# Side-chain swaps in a minibinder against a DUF4385 domain-containing protein

The target was a DUF4385 domain-containing protein: MKEFDYDLDYKTLDFTDAETRSLYRIGRGEQGVLLVRPYTNDICAHWRFKTPEIAVKSANKIFAMYLDYRDSEDFIGMDMCRKFLEMGFTRSRRYANHKTGKKYDEEGNVRPQDPDHMTNRYAQSAKIFKQVRDIVAKNDTYKKMRKEWRSHE

The starting minibinder was: MEDLRNGKKYLFFLVENGKPYFLVFDAETGKLLEALTAEGQYRGTDPKLPEDVEAAIEKARRENPELFKNR

The two are predicted to dock like this:
């Protein structure tokens, strides 16, 4: 398995170009989620997590985009949707644990988790993104195309 | 609910008993095209759908009668 390639000059790359597409590496988790134009910009426009109601709308729109990319056989778009759903989960968990978003105090120590870290609005948003990410990651078409992509990385 | 870009399909998202369902319907006929869950992907033409998927479909139809008015 190859890691995401942070050494490329992503500012000059357009991953809809046939010659550029082969440079895409899946990586791990949400690696590179903010670097892959135009997918990053197109998907990030719909990525929000501050309340459960917002997270539902965001995850639903990103899933609709996933299905459009799947119909077009655009694996990079499909995988970028997965990465934004993953980031929706991890970012929501960060705020669920510490509602200010600040994990460390001024002395560099990890703050205790908020008492309601399992049930607050950010925890609810995290659950939504995780559920939708799991549907994408377990979709048969995604798994087949991911395996094929990995074989040529 | 999302109207997929070509206007021929509707995407319904719902959560039932803690489980999410994405249901894709043909906008013209109202027939289920696809159901996606974390446990599997099911076609509307599959001979048997899981009971929870069928319940989710019925809920989507019941709650959106304007989209399925010629049932």
């Amino acid at each position: 398995m190859k890691e995401f390639d942070y050494d490329l000059d992503y500012k000059t790359l357009d991953f809809t170009d046939a010659e550029t597409r082969s440079l895409y590496r899946i990586g791990r988790g949400e690696q590179g989620v903010l670097l892959v134009r135009p997918y990053t910009n197109d998907i990030c426009a719909h990525w929000r997590f501050k309340t459960p109601e917002i997270a539902v709308k965001s995850a639903n729109k990103i899933f609709a985009m996933y299905l459009d990319y799947r119909d077009s056989e655009d694996f990079i778009g499909m995988d970028m949707c997965r990465k934004f759903l993953e980031m929706g989960f991890t970012r929501s968990r960060r705020y669920a644990n510490h509602k200010t978003g600040k994990k460390y105090d001024e002395e560099g120590n990890v703050r205790p988790q908020d008492p309601d870290h399992m049930t607050n609005r950010y925890a609810q948003s995290a659950k939504i993104f995780k559920q939708v990410r799991d549907i994408v990651a377990k979709n048969d078409t995604y798994k087949k195309m991911r395996k094929e992509w990995r074989s040529h990385e | 609910m999302e109207d997929l870009r070509n206007g021929k399909k509707y995407l319904f998202f719902l959560v039932e008993n803690g489980k999410p369902y994405f249901l894709v319907f043909d906008a013209e006929t109202g027939k289920l095209l696809e159901a996606l869950t974390a446990e599997g992907q099911y076609r509307g033409t599959d001979p048997k759908l899981p009971e929870d998927v069928e319940a989710a479909i019925e809920k989507a139809r019941r709650e959106n009668p304007e989209l399925f008015k010629n049932r």

Every structure and effect here was predicted, and none was measured.

## p.Glu2Gln

We began with p.Glu2Gln, in the binder's first strand, and predicted affinity was higher. Glu2 had rested against the target's Asn60 and Ala64, while glutamine, similar in size but uncharged, kept only Asn60. Those contacts did not explain the gain. This variant became the template, the best design so far, on which further swaps were made.

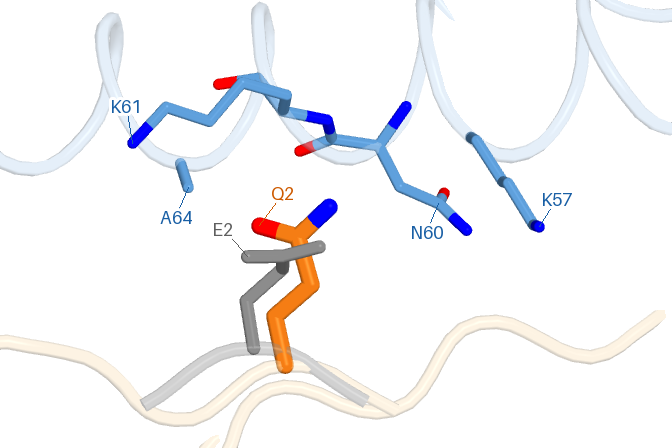
p.Glu2Gln, with the old side chain gray, the new one orange, and target Lys57, Asn60, Lys61 and Ala64 blue. Dashes in these pictures mark polar contacts in a single prediction; a bond that most other predictions lack is treated as absent in the text.

## p.Glu34Asn

With p.Glu34Asn, in strand 4, predicted affinity was far lower than the template's. Glu34 had formed a salt bridge with the target's Arg70, and the variant could not be placed reliably on the target. Asparagine is shorter and neutral, so the missing charge pair was the likely cause.

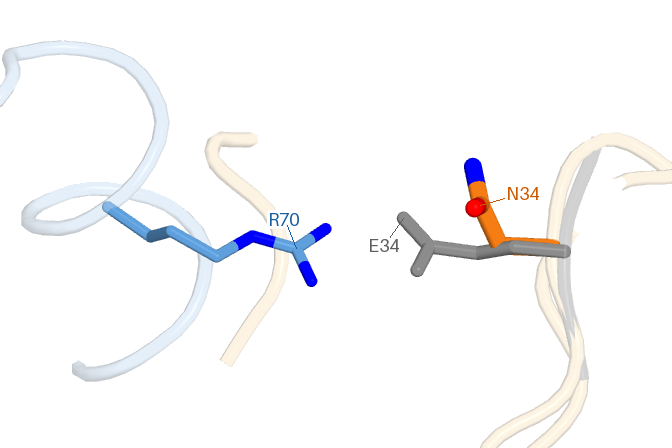
p.Glu34Asn laid onto the template's pose, beside target Arg70.

## p.Gln41Tyr

Over in strand 5, p.Gln41Tyr lowered predicted affinity sharply. Gln41 had made a hydrogen bond to Asn139, in a target loop. With tyrosine, no trustworthy binding arrangement emerged. Perhaps a rigid ring could not put its hydroxyl where the flexible amide had been.

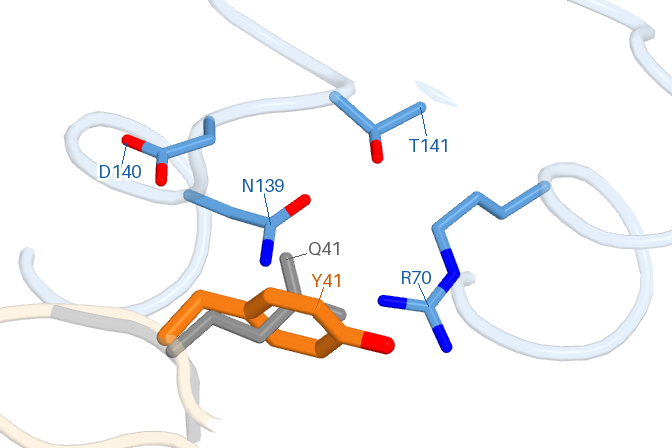
p.Gln41Tyr laid onto the template's pose, with target Arg70, Asn139, Asp140 and Thr141.

## p.Phe13Ile

The strand 2 swap p.Phe13Ile gave much lower predicted affinity. Phe13 had lain against the target's Asn60 and Val132, whereas the variant's position was uncertain. Isoleucine is also hydrophobic, which suggested that the ring's reach and flat shape mattered.

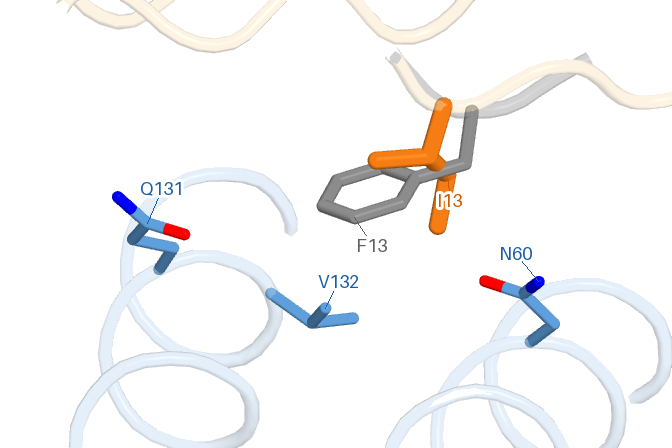
p.Phe13Ile with target Asn60, Gln131 and Val132.

## p.Leu36Ser

For p.Leu36Ser, back in strand 4, predicted affinity was far lower. Leucine had packed against the target's Phe63, but serine only grazed that ring, Ile135 and Asn139. A small polar side chain probably left this hydrophobic patch poorly covered.

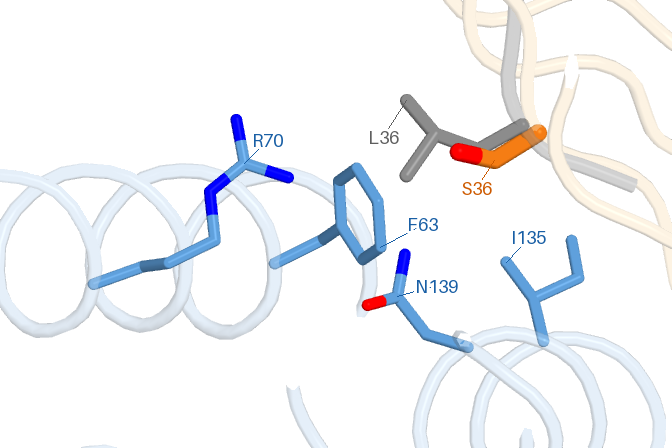
p.Leu36Ser with target Phe63, Arg70, Ile135 and Asn139.

## p.Glu34Lys

Reversing a charge with p.Glu34Lys made predicted affinity much lower, and no dependable model of the complex resulted. Lysine put a positive charge where glutamate had paired with the target's Arg70. Repulsion was plausible, but neutral asparagine had also fared badly, so losing the salt bridge may have been enough.

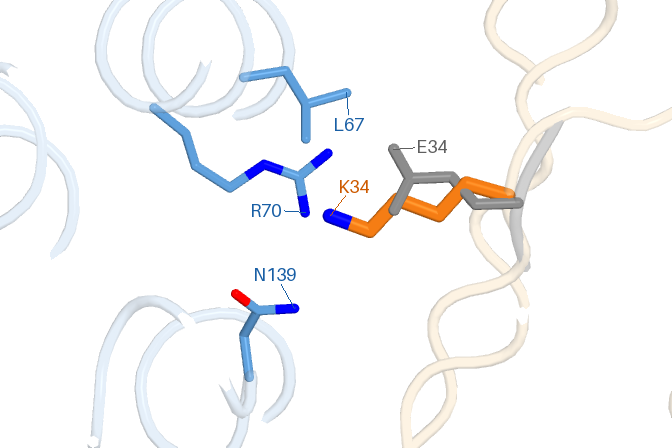
p.Glu34Lys laid onto the template's pose, with target Leu67, Arg70 and Asn139.

## p.Gln41Met

Next came p.Gln41Met, and predicted affinity fell far below the template's. The hydrogen bond to the target's Asn139 gave way to faint contact with that residue and Arg70. Methionine has roughly glutamine's length and flexibility, which pointed to the amide as the useful part.

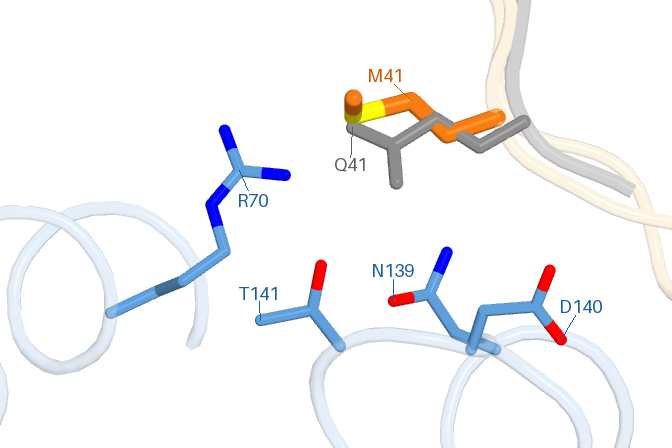
p.Gln41Met with target Arg70, Asn139, Asp140 and Thr141.

## p.Gln41Trp

At the same position, p.Gln41Trp lowered predicted affinity. Tryptophan spread across the target's Phe63, Tyr66, Leu67, Arg70, Ile135 and Asn139, but lacked glutamine's hydrogen bond. That packing may have softened the loss compared with tyrosine and methionine, yet it apparently could not replace a well-placed polar contact. The template still carried only p.Glu2Gln.

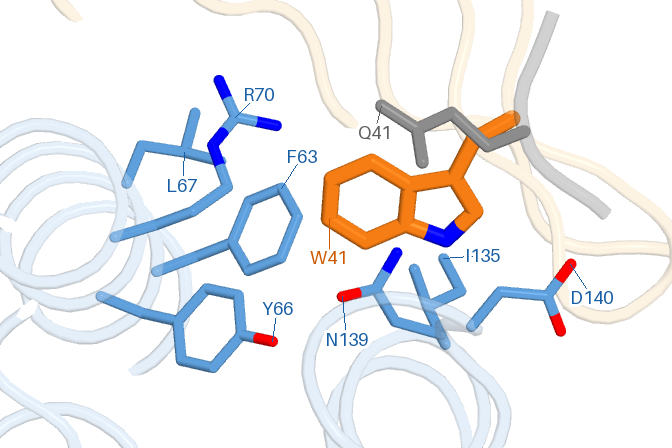
p.Gln41Trp with target Phe63, Tyr66, Leu67, Arg70, Ile135 and Asn139.

## p.Gly18Asp

In a binder loop, p.Gly18Asp raised predicted affinity. Gly18 had only brushed the target's Gln131, whereas aspartate formed a salt bridge with the target's Lys127. The gain probably came from giving that positive side chain a partner while surrendering very little. The swap joined p.Glu2Gln in the template.

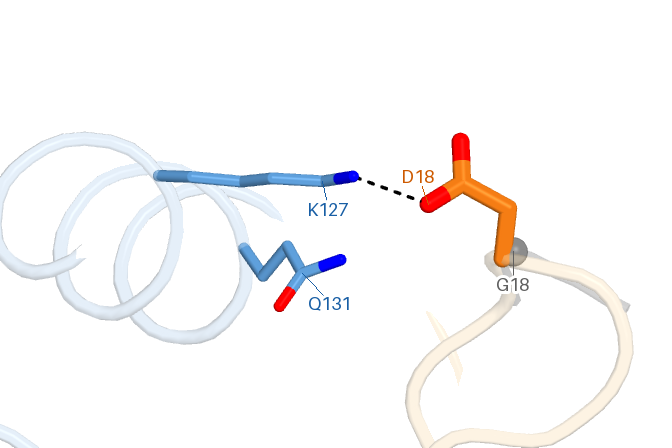
p.Gly18Asp with target Lys127 and Gln131.

## p.Asp3Val

With p.Asp3Val, in strand 1, predicted affinity was higher. Neither aspartate nor valine touched the target steadily, but their neighbors' contacts changed. The binder's Leu4 gained packing against target Lys61, and its Asn6 met target Ala64 and hydrogen-bonded to Asp68. Meanwhile, the binder's Arg5 lost its salt bridges to target Asp68 and Asp71.

Valine suits a beta strand much better than aspartate does, so it may have acted indirectly, by settling the strand into a better fit. This swap was carried forward too.

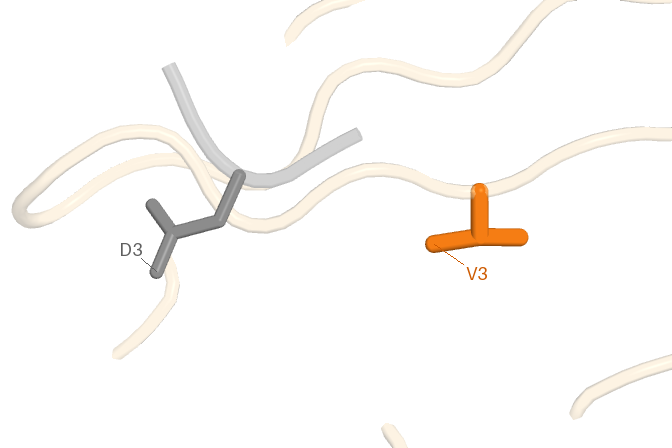
p.Asp3Val, with the old binder laid onto the new pose and no target residue near enough to draw.

## p.Pro20Trp

In strand 3, p.Pro20Trp left predicted affinity far lower than the new template's. Proline had sat against the target's Gln131 and Ile135, while tryptophan kept Gln131 and traded Ile135 for Ile128. The binder's Leu4 and Asn6 also lost their packing against target Lys61 and Ala64, respectively, as though the bulky ring had disturbed the wider fit.

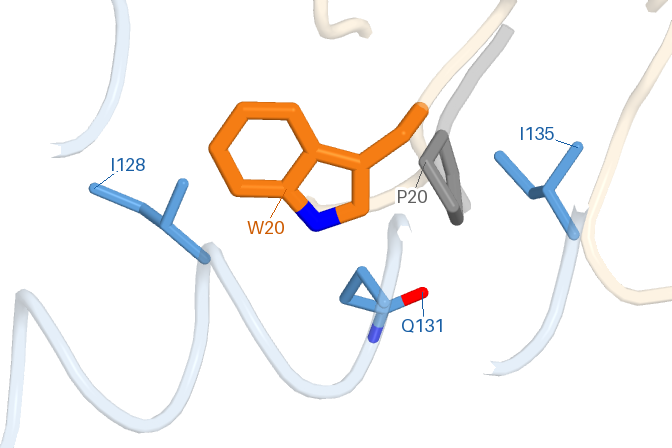
p.Pro20Trp with target Ile128, Gln131 and Ile135.

## p.Leu4Trp

The strand 1 variant p.Leu4Trp had lower predicted affinity. Where leucine had touched the target's Lys61, tryptophan lay against Lys57 and Asn60, and the binder's Asn6 lost its packing with target Ala64. The larger side chain seemed to find room along the helix at the expense of existing contacts.

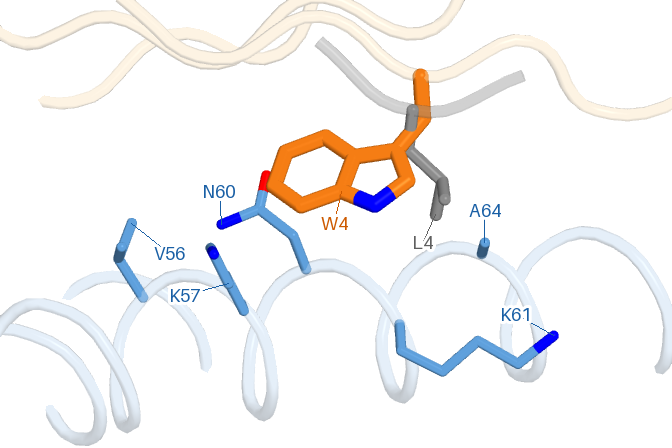
p.Leu4Trp with target Val56, Lys57, Asn60, Lys61 and Ala64.

## p.Pro20Met

For p.Pro20Met, predicted affinity came out lower. Like tryptophan, methionine contacted the target's Ile128 and Gln131 and let go of Ile135. The binder gained packing from Leu4 to target Asn60 and from Leu11 to target Leu67, plus a backbone hydrogen bond between Asp18 and target Gln131, but its Asn6 came off target Ala64. Both replacements suggested that compact proline fitted best beside Ile135, with flexible methionine easier to accommodate than tryptophan.

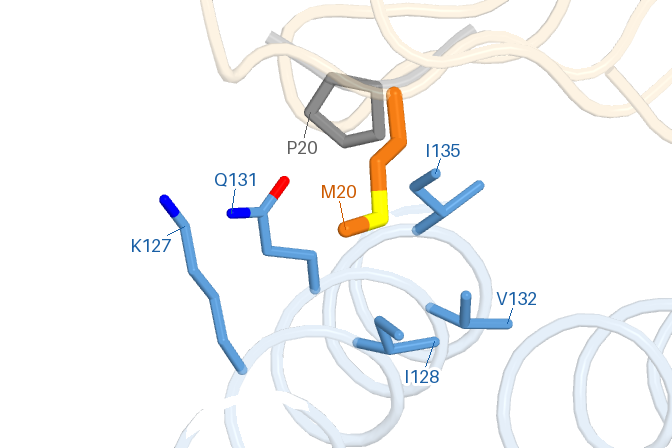
p.Pro20Met with target Lys127, Ile128, Gln131, Val132 and Ile135.

## p.Leu36Phe

After p.Leu36Phe, predicted affinity was essentially unchanged. Phenylalanine kept leucine's contact with the target's Phe63 and added Leu67. Elsewhere, the binder's Gln2 gained packing with target Lys57 and a backbone hydrogen bond with target Asn60, which also picked up binder Leu4 and lost binder Phe13. Taken with the serine result, this suggested that hydrophobic cover mattered here and that leucine supplied enough. The template kept Leu36.

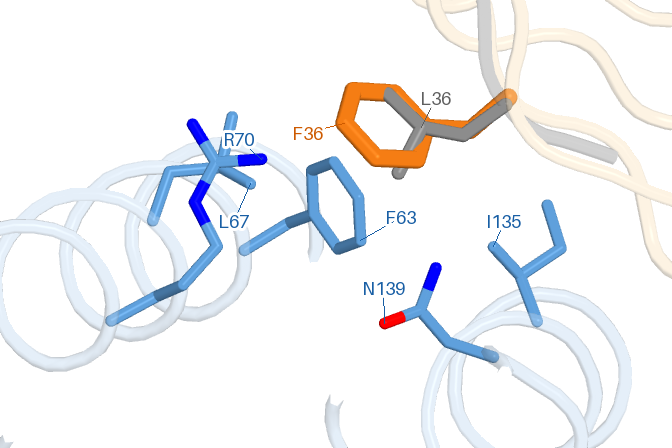
p.Leu36Phe with target Phe63, Leu67, Arg70, Ile135 and Asn139.

## p.Val15Met

In strand 2, p.Val15Met lowered predicted affinity. Both side chains made only glancing contact with the target's Gln131. Binder Gln2 gained packing with target Lys57, and binder Asp18 a backbone hydrogen bond with Gln131, while binder Asn6 lost target Ala64. These mixed changes offered no clear explanation, though valine's preference for strands may have counted.

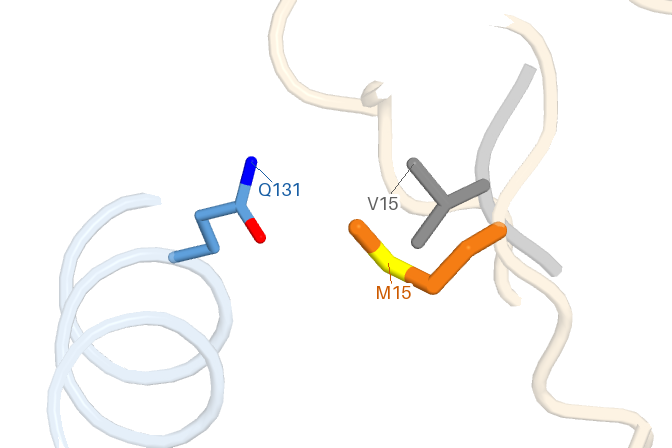
p.Val15Met beside target Gln131.

## p.Phe13Gln

With p.Phe13Gln, predicted affinity was lower. The template's phenylalanine had spanned the target's Val56, Asn60 and Val132. Glutamine retained only Asn60, and the binder's Asn6 lost its contact with target Ala64. As with isoleucine, the likely problem was the absence of a broad ring able to reach across this largely hydrophobic site.

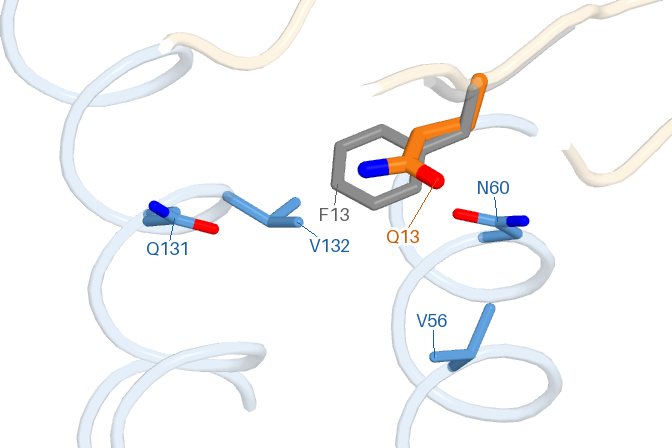
p.Phe13Gln with target Val56, Asn60, Gln131 and Val132.

## The final design and what this target wanted

The best design combined p.Glu2Gln, p.Asp3Val and p.Gly18Asp. Its interface was modelled with confidence, and its predicted affinity was far higher than that of the starting minibinder.

Its sequence was: MQVLRNGKKYLFFLVENDKPYFLVFDAETGKLLEALTAEGQYRGTDPKLPEDVEAAIEKARRENPELFKNR

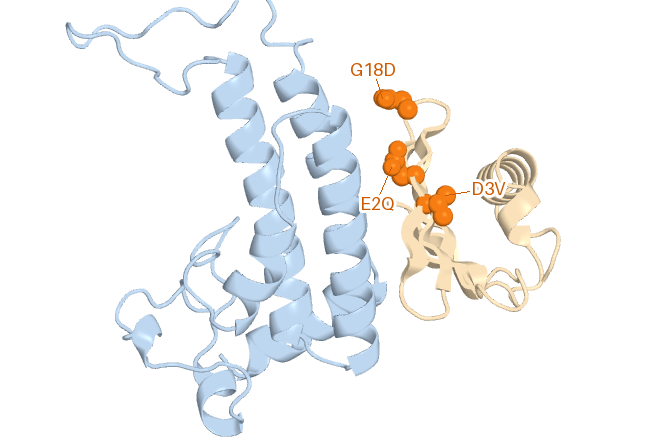
The final complex, with the target pale blue, the binder pale orange, and side chains that differ from the start as orange spheres.

The predictions favored hydrophobic binder strands laid against the target's helices, with binder Leu11, Phe13, Pro20, Phe22 and Leu36 covering the area around target Phe63, Val132 and Ile135. They preferred an aromatic ring at position 13, compact proline at 20, and leucine or phenylalanine at 36.

Around that core, they favored matched polar partners: binder Asp18 for target Lys127, Glu34 for Arg70, and Gln41 for Asn139. Binder Asn6 and Lys9 also paired with target Asp68 and Asp71, although, like Leu11 and Phe22, they were never varied. In the first strand, glutamine at 2 and valine at 3 were preferred to the original acids.

The predictions argued against removing the acid at 34 or the amide at 41, putting polar side chains at 13 or 36, and adding bulk at 4, 15 or 20. Touching more of the target was not enough by itself to raise predicted affinity.